A phenylalanine perched on a loop, just after a proline, marks the binding site on this target, a PEP-CTERM sorting domain-containing protein from Roseateles. Around it lie further loops, several strands and a scattering of acidic side chains.

Target sequence: MFNLKTLAFAAALALASQASMAASFNFNGSIDAGGPLPVQAFSGQFSFDETLLSNSGEEFLNLSAWNLLAFGNNYSFDGTDATPRAAFFDGTLLGVEVSYSASTPAVAMISSPFGVADAYLVYRTAAGLDGTGSYTISAVPEPSSWAMSLAGILALGALARRRAIGQQR

Starting binder, a 70-residue minibinder: GFFEFERWAEARIEQLRQRWRGLRQQLKDHPQENSPETRGQLAAIAEETRAIQRAQLVSRRAYAAWLASQ

Backbone model:
């Protein structure tokens, strides 16, 4: 036996459970031609806590996760020179700030006040030769939150039906 | 005034953006020229741009507050 208050509460709980405390992003790019290393793809992911954004003015938020796959290497969060950060202005993402000198090539990711399209990667080879790369950023879609919301509503409905059947006895 | 500052700020930021993109293109074309001087120029462009953006934020907030008080 279902009622509107039970269904409305389940829907509200499902909607609240979809609110993410962390935002996740992919980046995908290519090493620029003409440098010491050949054109090749690179990619990675990063996350930060969206609730820390004031959405006003210049902000740098510590990332909670970051990784980069480049040059056949896996650059990991715990190997960074300092905690990576995401840069924002008025809540608009400007790129990430990362420095990673513990591997060869060394890498850094640099944000731009002109917008995320102007953010870029730099690298330095063991021979001390520098080059650059370009990338784009895209949000990671939430896992099937609509399907999980529906499954939650159906599970709560099944429990309510089971209780109603038991009470009839 | 507010409108004169906004016009100047928009024009200056566009000039700085073009300088930034020019230096980035130079690094793409000649990556071996990634010198401390070139990196310093990129950093200075970014710092000036951020300073102008901070001033715009203050100016816009002050103007909005003045409008609300009319």
């Amino acid at each position: 036996m279902f009622n509107l208050k039970t269904l409305a509460f389940a829907a509200a709980l499902a909607l609240a459970s979809q609110a993410s405390m962390a935002a996740s992003f992919n980046f995908n790019g290519s090493i620029d031609a003409g440098g010491p290393l050949p054109v090749q793809a690179f990619s990675g992911q990063f996350s930060f806590d969206e609730t820390l954004l004031s959405n006003s003015g210049e902000e740098f938020l510590n990332l909670s996760a970051w990784n980069l796959l480049a040059f056949g290497n896996n650059y990991s969060f715990d190997g960074t020179d300092a905690t990576p950060r995401a840069a924002f202005f008025d809540g608009t993402l400007l790129g990430v700030e990362v420095s990673y000198s513990a591997s060869t090539p060394a890498v850094a990711m640099i944000s731009s006040p002109f917008g995320v399209a102007d953010a870029y990667l730099v690298y330095r080879t063991a021979a001390g030769l520098d080059g650059t790369g370009s990338y784009t950023i895209s949000a990671v879609p939430e896992p099937s939150s609509w399907a999980m919301s529906l499954a939650g509503i159906l599970a709560l409905g099944a429990l309510a039906r089971r209780r109603a059947i038991g009470q009839q006895r | 005034g507010f409108f004169e500052f906004e016009r100047w700020a928009e024009a200056r930021i566009e000039q700085l953006r073009q300088r930034w993109r020019g230096l980035r293109q130079q690094l793409k074309d000649h990556p071996q020229e990634n010198s401390p001087e070139t990196r310093g120029q990129l950093a200075a462009i970014a710092e000036e741009t951020r300073a102008i953006q901070r001033a715009q934020l203050v100016s816009r907030r002050a103007y909005a507050a003045w409008l609300a008080s009319q």

The binder presented two helices and their connecting loop to this surface. Each trial made one or two substitutions in the incumbent, the best design up to that point. All structures and binding effects described here were computed, and none was measured at the bench.

## Trial 1: R21→Y

Binder R21, in helix 1, formed a salt bridge with target D118. With R21→Y, predicted binding was sharply reduced, and the variant had no reliable placement on the target. Tyrosine lacks a positive charge, so losing the ion pair was the likely cause.

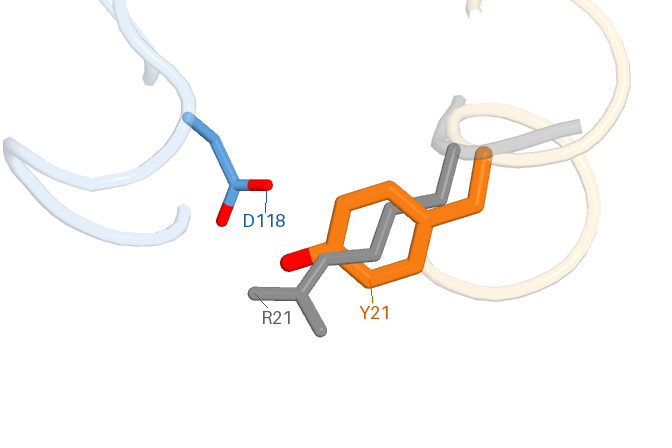
R21→Y near target D118, with the variant laid onto the earlier design's pose (old side chain gray, new one orange, target residues blue). Here and below, any dashes link polar atoms that lie close in one sampled model; the discussion ignores those that don't recur across predictions.

## Trial 2: R24→Y

One turn along, binder R24 paired with target D32 and lay against target Y120. R24→Y ranked far worse, and its bound position was uncertain. A ring might have suited Y120, but presumably could not replace arginine's charge and reach.

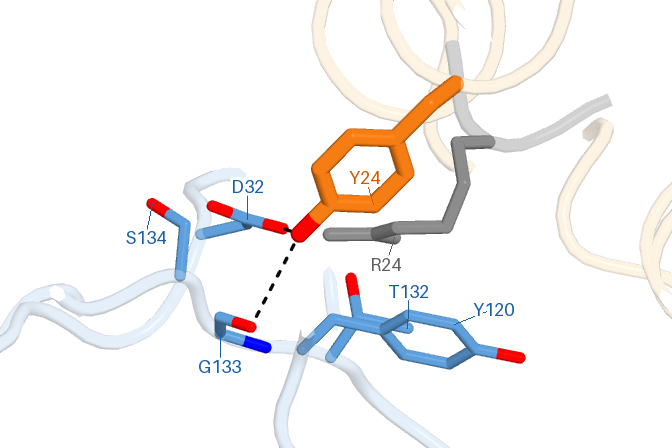
R24→Y with target D32, Y120 and T132 to S134.

## Trial 3: R17→K + Q53→R

Binder R17 in helix 1 touched target F114, while Q53 in helix 2 touched target F89 and hydrogen-bonded to the backbone of target P113. Computed binding went up greatly with R17→K + Q53→R, which became the incumbent.

Both new residues kept those contacts. Binder W20 gained contact with target P113 and a hydrogen bond to the target's D118 backbone, while binder R61 lost its bond to target S56. A better-seated tryptophan may have contributed, but neither substitution could be credited alone.

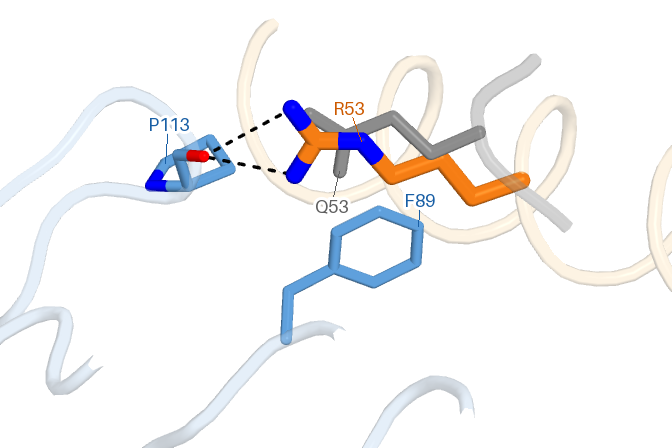
Q53→R with target F89 and P113.

## Trial 4: L16→I + L42→I

Binder L16 in helix 1 rested on target F114, and L42 in helix 2 on target Y120. L16→I + L42→I was expected to reduce affinity substantially. I16 still reached F114, but I42 only grazed Y120. Isoleucine branches closer to the backbone than leucine, which may have spoiled the fit at either position.

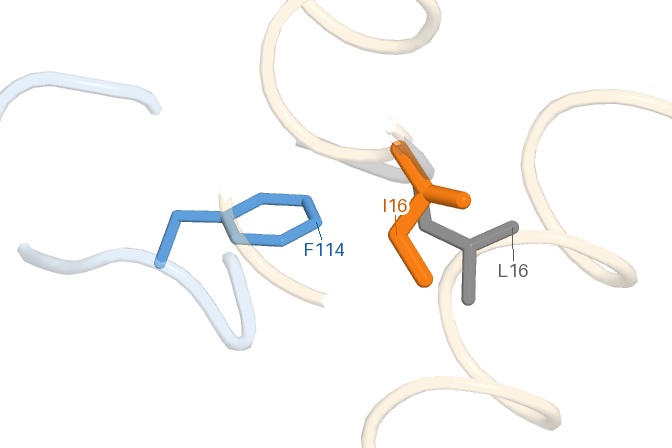
L16→I with target F114.

## Trial 5: L16→F + K17→N

Binder L16 and K17 both bordered target F114. The variant L16→F + K17→N ranked much worse. Both replacements still touched F114, but binder W20 lost its hydrogen bond to the target's D118 backbone. The bulkier ring, or asparagine's poor helix propensity, could have disturbed helix 1.

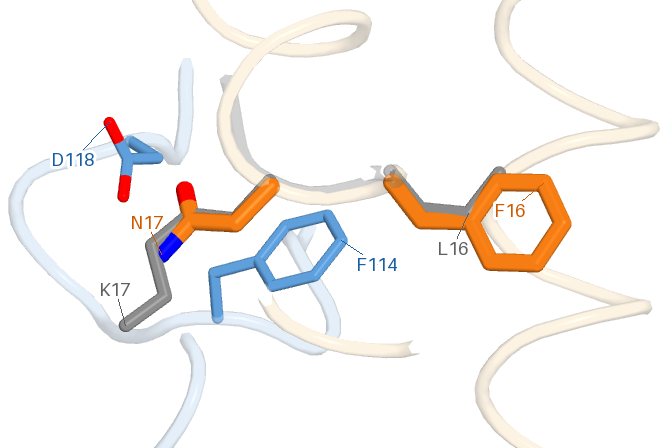
L16→F + K17→N with target F114 and D118.

## Trial 6: W20→H + R50→H

Binder W20 contacted target S112, P113, F114, D118 and Y120, and binder R50 in helix 2 formed a salt bridge with target E58. After W20→H + R50→H, computed binding went down steeply.

H20 retained only F114. H50 touched target P113 and hydrogen-bonded to E58, and binder R61 regained its bond to target S56. Histidine is smaller than tryptophan and usually uncharged, so lost packing and the lost ion pair probably both mattered.

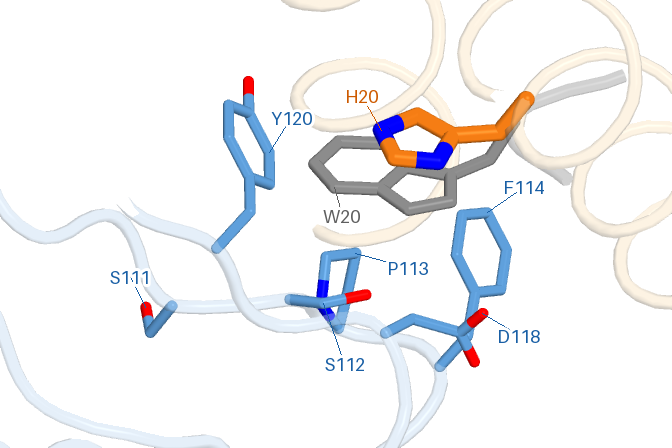
W20→H with target S111 to F114, D118 and Y120.

## Trial 7: Q41→E + T49→V

In helix 2, binder Q41 had no lasting target contact, while T49 sat against target P113 and F114. Q41→E + T49→V left predicted binding essentially unchanged, and the incumbent stayed. E41 remained uninvolved and V49 kept both contacts, suggesting that threonine's shape mattered more than its hydroxyl.

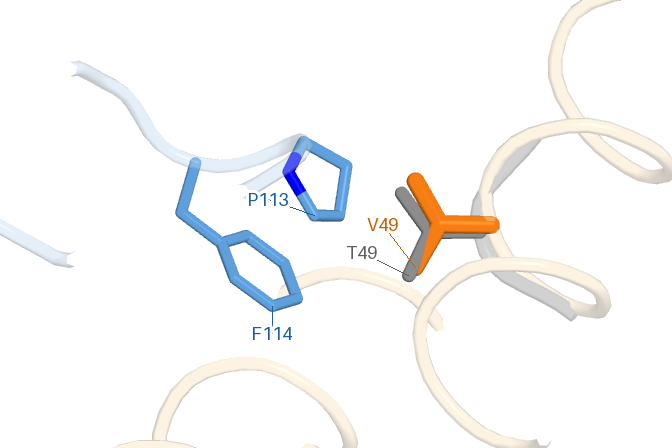
T49→V with target P113 and F114.

## Trial 8: L57→M

Binder L57, farther along helix 2, made no consistent contact with the target. L57→M ranked better and was carried forward. The methionine reached target G57, while binder L27 gained contact with target Y120 and binder P31 with target G131. A longer, flexible side chain plausibly settled onto the backbone that glycine leaves exposed.

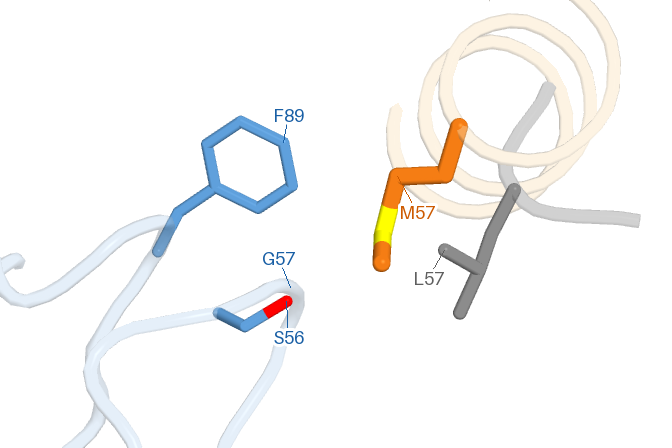
L57→M with target S56, G57 and F89.

## Trial 9: R24→F + R54→Q

Besides its contacts with target D32 and Y120, binder R24 now hydrogen-bonded to target S134 and the G133 backbone. Binder R54 in helix 2 paired with target E58. R24→F + R54→Q greatly reduced predicted binding and gave no dependable bound arrangement. Both positive charges were gone, but trial 2 suggested that losing R24 could have sufficed.

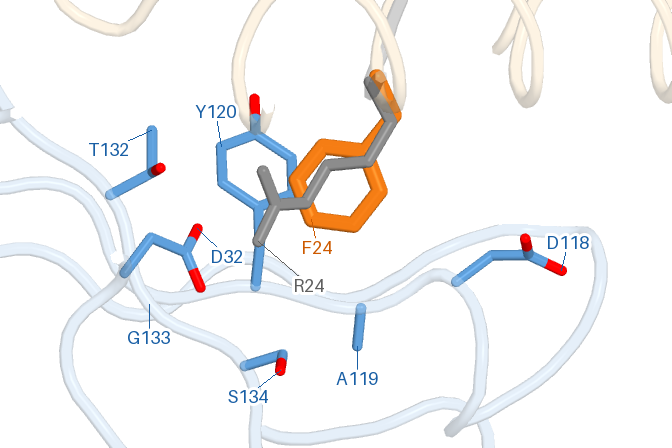
R24→F with target D32, Y120, G133 and S134.

## Trial 10: Q32→N + S35→P

Binder Q32, in the connecting loop, touched target L129, whereas S35 at the start of helix 2 had no steady partner. Q32→N + S35→P was expected to enhance affinity, and became the incumbent.

N32 kept L129 and added target D130, hydrogen-bonding to its backbone, while P35 merely brushed D130. Binder N34 lost its hold on D130, and binder P31 exchanged target G35 for D130. Binder R24 gained a hydrogen bond to target T132, and binder R50 reached target F60. The shorter amide may have fitted better, or proline may have stiffened the helix start; the trial did not separate these effects.

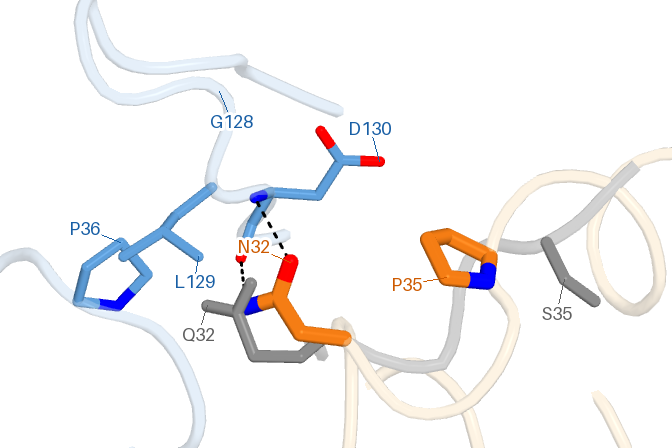
Q32→N + S35→P with target P36, G128, L129 and D130.

## Trial 11: R39→M

Binder R39 in helix 2 touched target V122 and lay near the like charge of target R124. With R39→M, computed binding went down, so arginine stayed.

M39 kept V122, but binder W20 lost its backbone hydrogen bond to target D118, R21 lost packing against that residue, and L27 left target Y120. Any relief of repulsion was apparently outweighed. Arginine paired with target D130 in several other models, so its charge may have been useful.

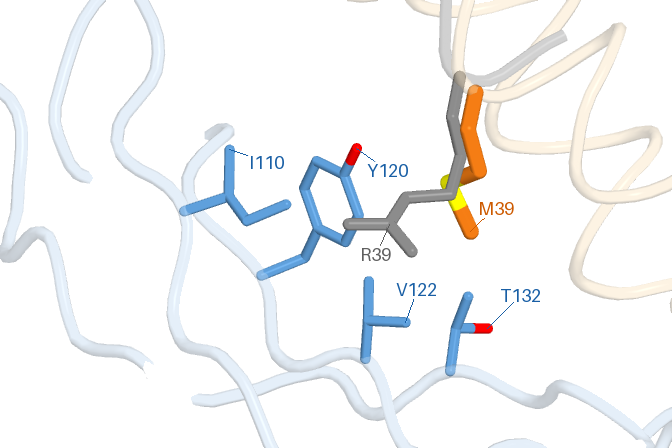
R39→M with target I110, Y120, V122 and T132.

## Trial 12: K28→S + A46→M

Binder K28 in helix 1 lay against target D32, and A46 in helix 2 against target P113. K28→S + A46→M ranked worse. S28 hydrogen-bonded to D32 and, backbone to backbone, to target G34. M46 kept P113, but binder L42 lost target Y120. Removing a positive charge beside an aspartate may have cost more than the new bonds returned, though methionine could also have been responsible.

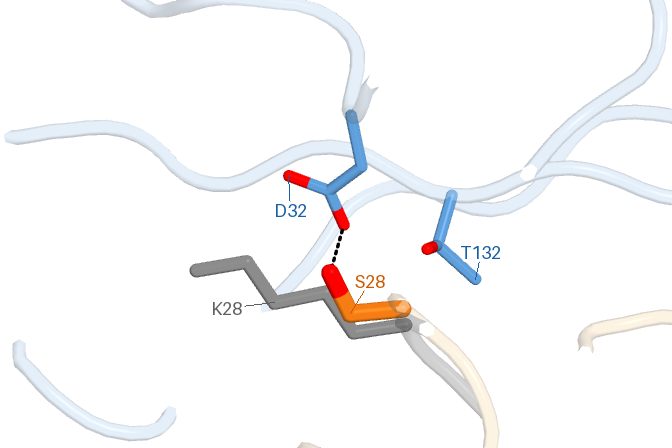
K28→S with target D32 and T132.

## Trial 13: P35→K + M57→F

Binder P35 lightly touched target D130, and binder M57 rested on target G57. Predicted binding was much reduced by P35→K + M57→F.

K35 only skimmed D130, and F57 left G57 for a glancing contact with target S56. Binder P31 lost target D130 and G131, and binder W20 lost its bond to the target's D118 backbone. A looser loop or an ill-fitting rigid ring could each have explained the decline.

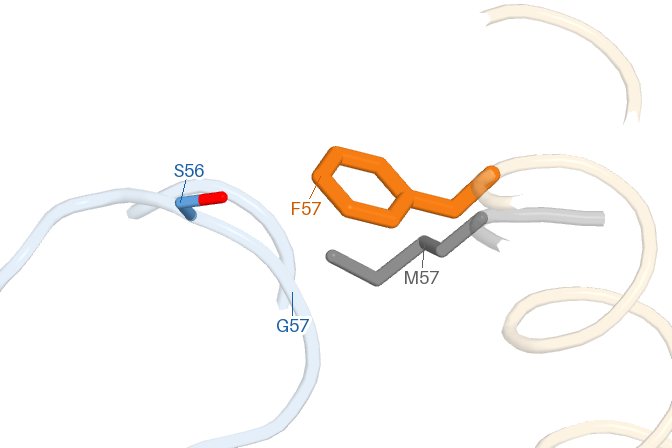
M57→F with target S56 and G57.

## Trial 14: A46→W

Binder A46 touched only target P113. A46→W ranked about the same and was not kept. The tryptophan spread across target F60, L94, S112 and P113 and hydrogen-bonded to target S111. There was evidently room for a large residue, but the contacts did not explain why filling it brought no predicted gain.

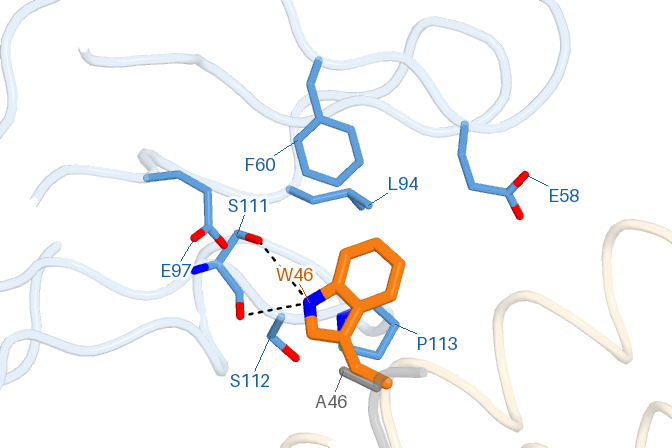
A46→W with target F60, L94 and S111 to P113.

## Trial 15: R24→A + P31→R

Binder R24 engaged target D32, Y120 and T132 to S134, while binder P31 in the loop touched target G34, D130 and G131. Computed binding went down markedly with R24→A + P31→R. Neither replacement kept a stable contact, although binder H30 reached target G34 and G35. Alanine could not supply arginine's polar network, and losing proline may also have loosened the loop.

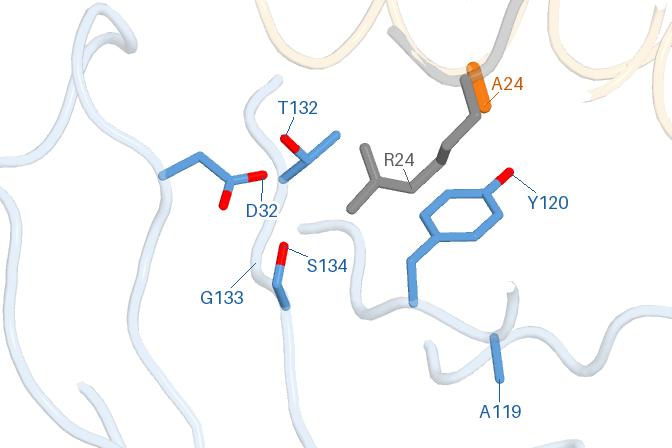
R24→A with target D32, Y120 and T132 to S134.

## Trial 16: R21→E + R24→Q

Binder R21 and R24 formed salt bridges with target D118 and D32, respectively. R21→E + R24→Q ranked far worse, and the variant could not be placed with confidence. Glutamate would likely repel D118, and glutamine offered hydrogen bonding without the charge to complement D32.

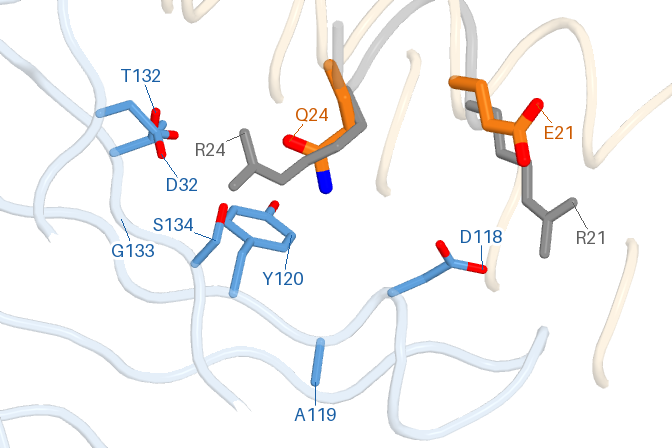
R21→E + R24→Q with target D32, D118 and Y120.

## The final design

The best design carried R17→K + Q53→R + L57→M + Q32→N + S35→P. It ranked far better than the start, and its interface was predicted with confidence.

Final sequence: GFFEFERWAEARIEQLKQRWRGLRQQLKDHPNENPPETRGQLAAIAEETRAIRRAQMVSRRAYAAWLASQ

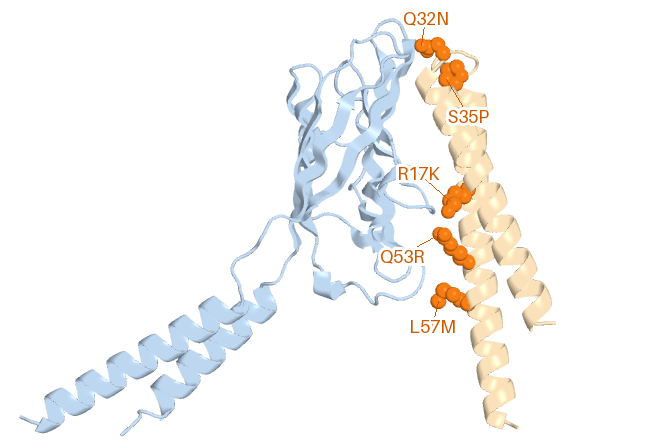
The final complex, with the target pale blue, the binder pale orange and side chains that differ from the start as orange spheres.

## What the target wanted

The predictions most clearly favored arginine at binder positions 21 and 24, facing target D118 and D32. Every variant replacing either ranked far worse. They also favored a broad aromatic side chain at binder position 20, spanning target P113, F114 and Y120, although that evidence came from a paired substitution. Binder I13, K17, I45 and T49 completed the packing around F114, and L27 and L42 supported Y120.

Along helix 2, the favored design placed R50 and R54 by target E58, R53 by target F89 and P113, and a flexible methionine over target G57. Around the loop, it combined binder P31, N32 and P35 near target L129 to G131.

The predictions argued against removing the arginines at binder positions 21, 24 and 39. Less directly, they disfavored shrinking W20, reshaping L16 or L42, and replacing the prolines at 31 and 35. Valine at 49 and tryptophan at 46 were tolerated, but extra contact alone did not ensure better predicted binding.